An isoleucine on a helix of the target, a putative transcriptional regulator from Brucellaceae, lay where the CDR1 and CDR3 loops of the starting nanobody (VHH) converged. All effects on binding described here were predicted from computed structures, and none was measured.

Target sequence: MQIKVNIKARMAQAGIRNRELAPILGLNEPNTSLLINGKFKTISYEQMATLCKTLSCQPNDLFELVQ

Starting nanobody: EVQLVESGGGLVQPGGSLRLSCAASGRTDDFVYMAWYRQAPGKGRELVAGISYFGKANYADSVKGRFTISRDNAKNTLYLQMNSLRPEDTAVYYCAATAVRRLGSGGRPLELRTYWGQGTLVTVSS

Residues are numbered sequentially along each chain, without an antibody numbering scheme. In the starting model, binder V32, Y33 and L112 surrounded that isoleucine, target I24. Binder D29, V32 and Y53 met target K53, while binder F54 and V100 rested on the same helix. Binder L110 lay against target A14, L55 and S56, and binder R102 formed a hydrogen bond to target S56. Each mutant was compared with the parent sequence, meaning the best design up to that point, and replaced it only by ranking higher. All mutations were in the binder.

The double mutant V32L/F54T ranked lower than the parent sequence. In CDR1, V32 had rested against target I24 and K53, and in CDR2, F54 had covered target E46 and T50. The mutant could not be placed reliably on the target. Crowding by leucine or loss of the aromatic ring could have been responsible, but this pair did not separate the two.

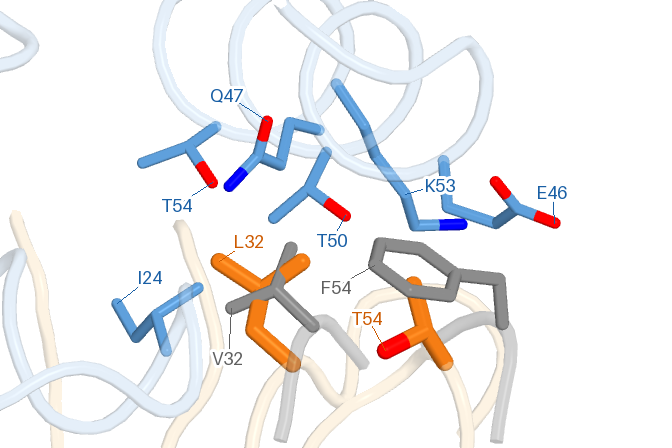
V32L and F54T near target I24, E46, T50 and K53, with old side chains in gray, new ones in orange and target residues in blue. Here and below, any dashes link polar atoms that lie close in one sampled model; the text goes by what most predictions agree on, which may be fewer bonds.

S52T gave a predicted gain and was carried forward. The serine in CDR2 had only grazed target I24, whereas threonine lightly touched target P23, I24, L25 and G26. Its extra methyl group may have improved the fit at the end of this helix. The gain came despite losses elsewhere: the backbone hydrogen bond from binder D29 to target K53, and the packing of binder Y53 and F54 against target K53 and T50, respectively.

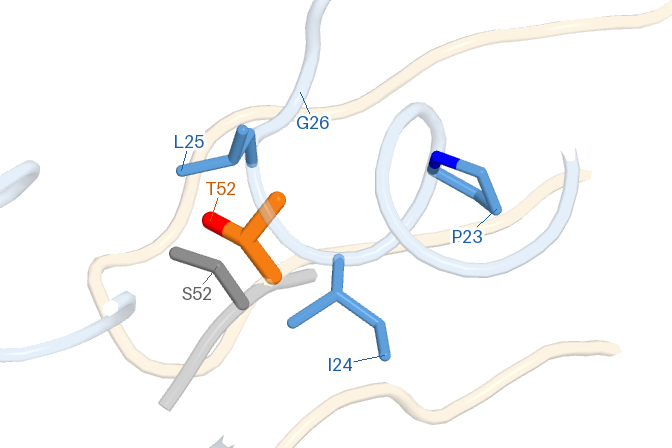
S52T beside target P23, I24, L25 and G26.

L110E ranked about level with the parent sequence and was not kept. This CDR3 leucine had contacted target A14, I16, L55 and S56 and shared a main-chain hydrogen bond with A14. Glutamate retained only the packing against S56. A close approach between the positive charges of binder R108 and target R10 also disappeared, which may have offset the lost contacts.

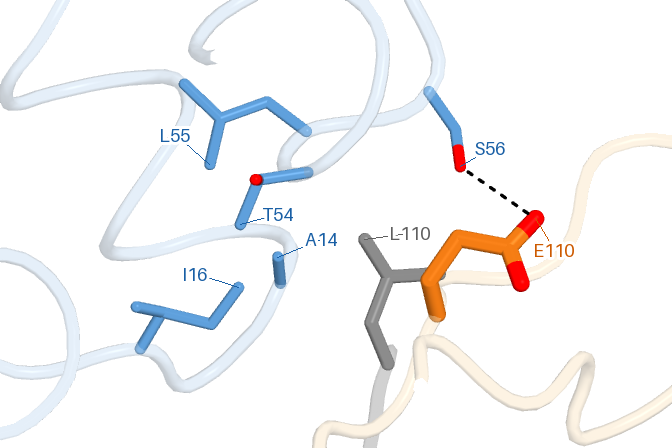
L110E with target A14, I16, T54, L55 and S56.

K56G came out far behind in the prediction. The CDR2 lysine had lain against target G26 and hydrogen-bonded to its backbone, while glycine made no lasting contact. Renewed packing of binder Y53 on target K53 did not compensate. A glycine in a target loop leaves its backbone accessible, and the long lysine side chain probably secured this edge of the interface by reaching it.

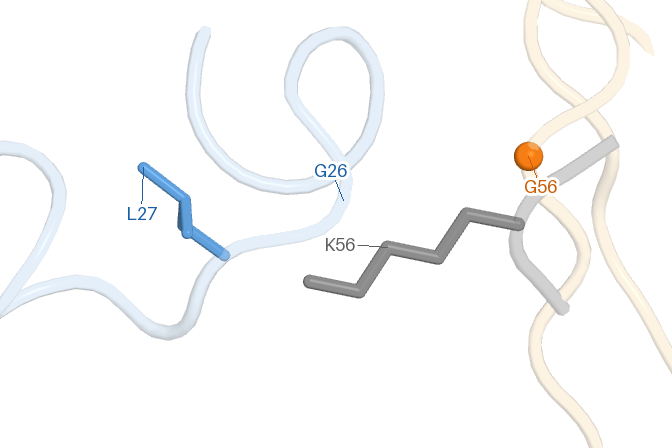
K56G near target G26 and L27.

The Y33K mutant was predicted to bind worse. Tyrosine and lysine at this CDR1 position both lay against target P23 and I24, and binder D29 and Y53 even regained their contacts with target K53. The contacts alone therefore did not explain the loss. A broad aromatic ring plausibly covered the nonpolar proline and isoleucine better than a flexible, charged chain did.

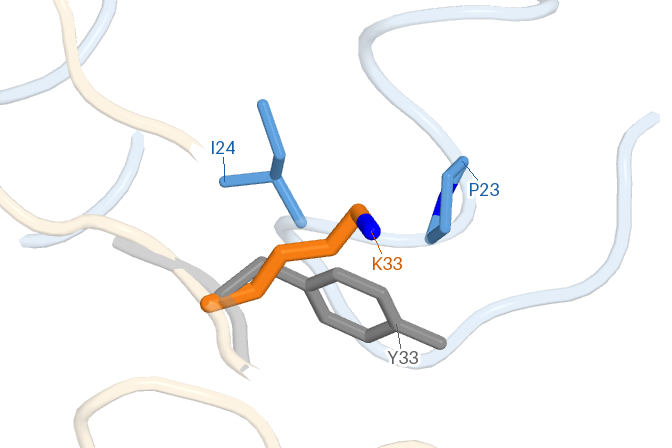
Y33K against target P23 and I24.

Together, Y33F and L112R produced a large predicted loss. Y33 had covered target P23 and I24, and L112 in CDR3 had contacted target I16, E20 and I24. No dependable model of the mutant complex emerged. Placing a charge between isoleucines was chemically more drastic than removing a hydroxyl group, although this mutant could not assign the loss to either mutation.

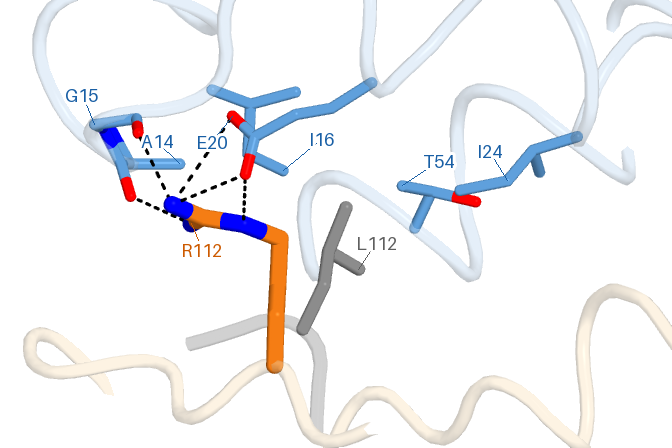
L112R with target A14, I16, E20, I24 and T54.

V100I ranked worse than the parent sequence. Valine in CDR3 had rested on target T54, and isoleucine reached target K53 as well. The added contact thus brought no net benefit, perhaps because there was little room for a longer side chain against this helix.

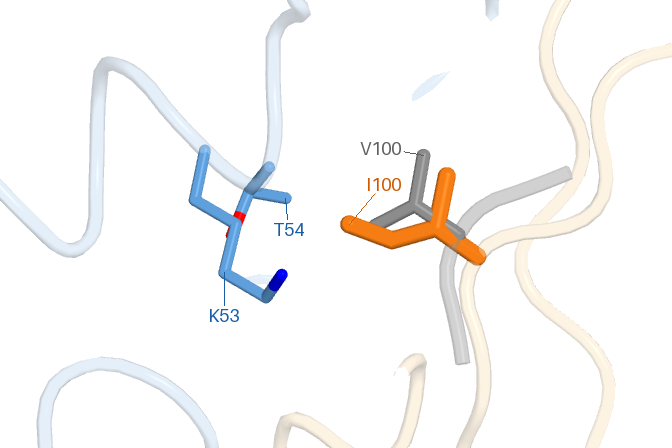
V100I beside target K53 and T54.

R102L came out ahead in the prediction and entered the parent sequence. By this stage the CDR3 arginine only brushed target S56, as did the leucine that replaced it, and binder L110 lost its packing against that serine. These contacts offered no clear explanation for the gain.

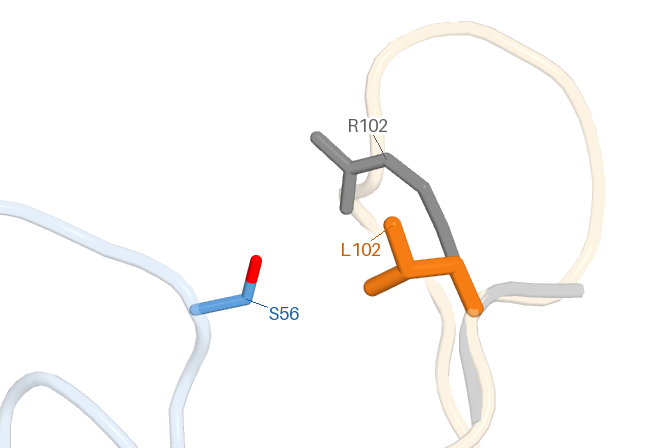
R102L near target S56.

With T52R, the design ranked far lower. Threonine had sat in light contact with target P23 through G26, and the arginine mutant had no well-defined placement. Since both serine and threonine had been accommodated, the likely cause was a long, charged side chain in a space suited to a small one.

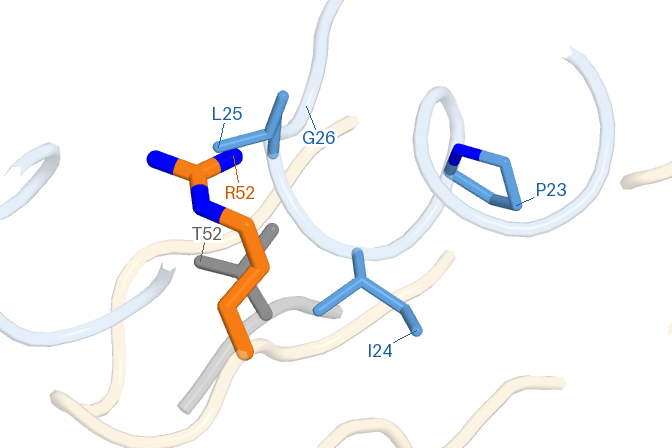
T52R alongside target P23, I24, L25 and G26.

F54T on its own was predicted to bind far worse. Phenylalanine had spanned target E46 and A49, whereas threonine reached only E46. A salt bridge between binder D30 and target K53 was also lost. New packing of binder V32 against target K53 and T54, and of binder Y53 against K53, did not make up the difference. The ring apparently covered helix surface that a short polar residue could not, which may also have contributed to the V32L/F54T result.

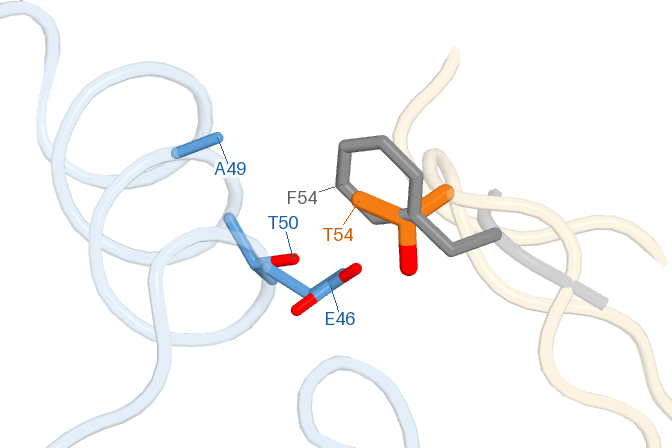
F54T with target E46, A49 and T50.

The R108Q/L112F mutant ranked far worse. In CDR3, R108 had made a backbone hydrogen bond to target R10 and a hydrogen bond to target Q13, while L112 had lain against target I16 and I24. The mutant complex was too uncertain for its contacts to be read. Disturbed hydrogen bonding, a ring too bulky for the leucine site, or both could have accounted for the loss.

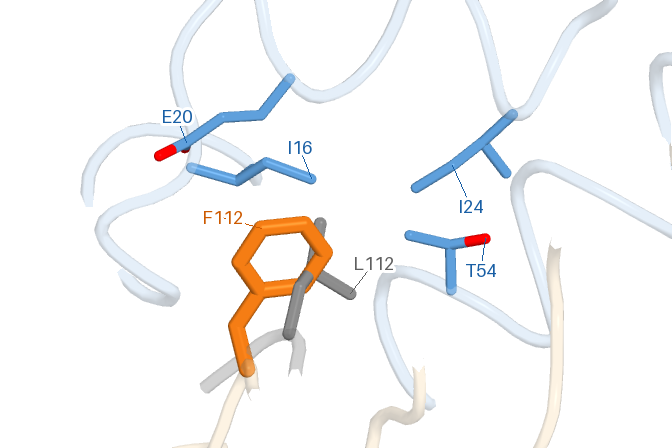
L112F among target I16, E20, I24 and T54.

Combining L102Q with R108K left the ranking essentially unchanged, and neither mutation was retained. Glutamine formed a hydrogen bond to target S56, which leucine had only skimmed, and binder L110 regained its packing there. Lysine lost the hydrogen bonds that R108 had made and only lightly touched target Q13 and A14. The two effects may have cancelled, or both may have been small.

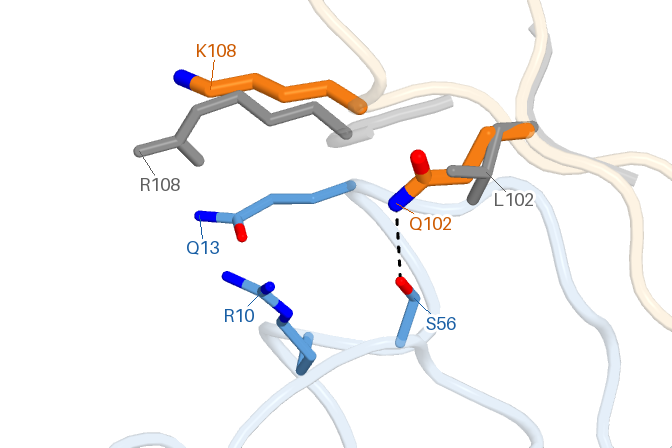
L102Q and R108K near target R10, Q13 and S56.

A large predicted loss followed V100Y. Valine had sat against target T54, and with tyrosine the nanobody could not be positioned with confidence. Taken with the milder loss for isoleucine, this suggested a size limit at position 100, with a penalty that grew with the side chain.

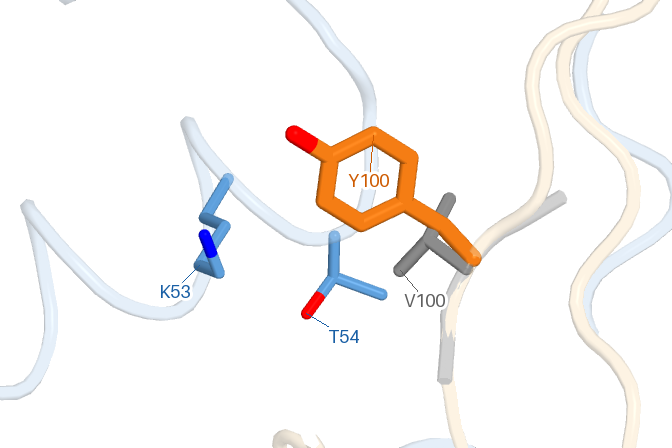
V100Y beside target K53 and T54.

G107D came out roughly even with the parent sequence and was not adopted. The CDR3 glycine had made glancing contact with target R10 and S56, and aspartate grazed target Q13 instead. The salt bridge from binder D30 to target K53 and the main-chain hydrogen bond from binder L110 to target A14 both disappeared, suggesting that neither was essential to the ranking.

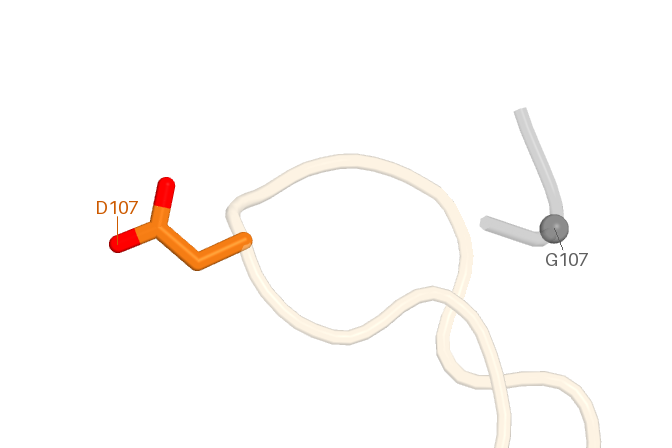
G107D, with the old binder superimposed on the new pose.

L112R alone came out far behind the parent sequence in the prediction. Leucine had lain against target I16 and I24, and the arginine mutant had no reliable position on the target. The two isoleucines probably offered a poor environment for a long, charged side chain. This mutation could therefore have accounted for the Y33F/L112R loss, leaving the effect of Y33F unknown.

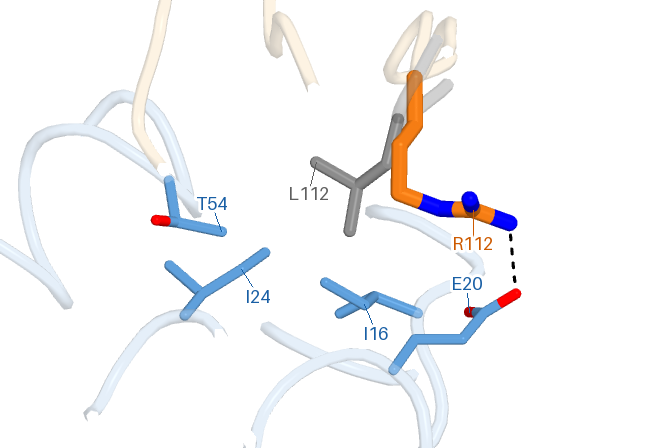
L112R near target I16, E20, I24 and T54.

The L102R/L110F mutant ranked higher and became the parent sequence. The restored arginine at position 102, like the leucine, scarcely reached target S56. F110 kept the packing of L110 against target A14, I16 and L55 and extended it to target R10 and S56, though without the main-chain hydrogen bond to A14. Binder R108 now lay against target A14 and hydrogen-bonded to its backbone, binder V32 gained packing on target K53, and binder L112 lost its packing on target I24. Broader coverage of this largely nonpolar patch by the ring was a plausible reason for the gain, but L110F was not tested alone.

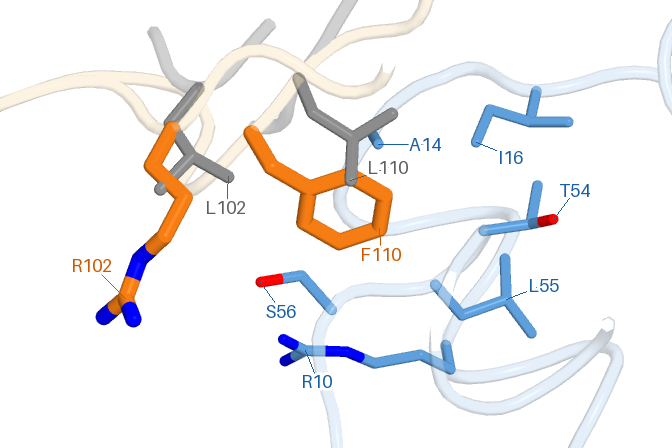
L110F and L102R with target R10, A14, I16, L55 and S56.

D30E made no appreciable difference to the ranking and was not carried forward. Aspartate and glutamate at this CDR1 position both only grazed target K53. Lengthening the side chain while keeping its charge apparently mattered little at so slight a contact.

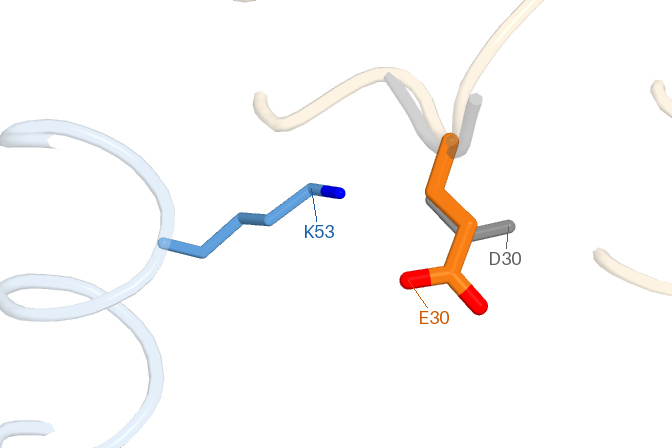
D30E beside target K53.

The best design overall was the L102R/L110F mutant. Because position 102 had returned to arginine, it differed from the starting nanobody only by S52T and L110F. It was predicted to bind far better than the start, and its interface was modelled with moderate confidence.

Final nanobody: EVQLVESGGGLVQPGGSLRLSCAASGRTDDFVYMAWYRQAPGKGRELVAGITYFGKANYADSVKGRFTISRDNAKNTLYLQMNSLRPEDTAVYYCAATAVRRLGSGGRPFELRTYWGQGTLVTVSS

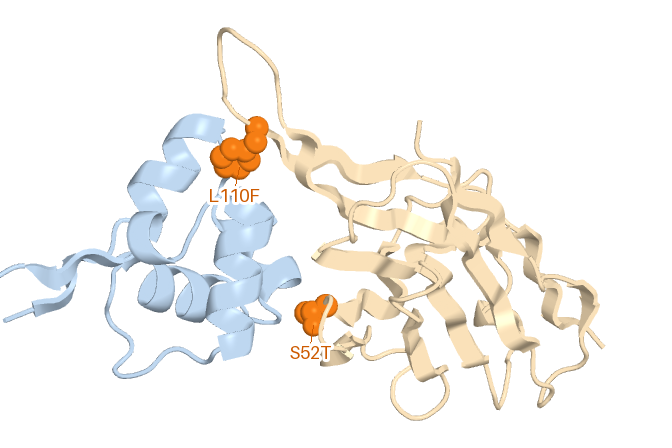
The final complex, with the target in pale blue, the binder in pale orange and the side chains that differ from the start as orange spheres.

Taken together, the predictions favored closely fitting nonpolar and aromatic side chains over the target surface around A14, I16, I24, T54 and L55. In CDR3, this meant a leucine at position 112 against target I16 and a compact valine at position 100 against target T54. The best design also spread a phenylalanine at position 110 across target R10, A14, I16, L55 and S56, although that position tolerated glutamate. In the other loops, the predictions preferred aromatic rings at position 33, over target P23 and I24, and at position 54, over target E46 and A49. They also favored a small threonine at position 52 and a lysine at position 56 that could reach the backbone of target G26. Binder positions 30 and 107 accepted the mutations tried, and position 102 showed no consistent preference. The changes to avoid, by these predictions, were long, positively charged side chains at positions 33, 52 and 112, added bulk at position 100, and loss of the ring at position 54 or of the lysine side chain at position 56.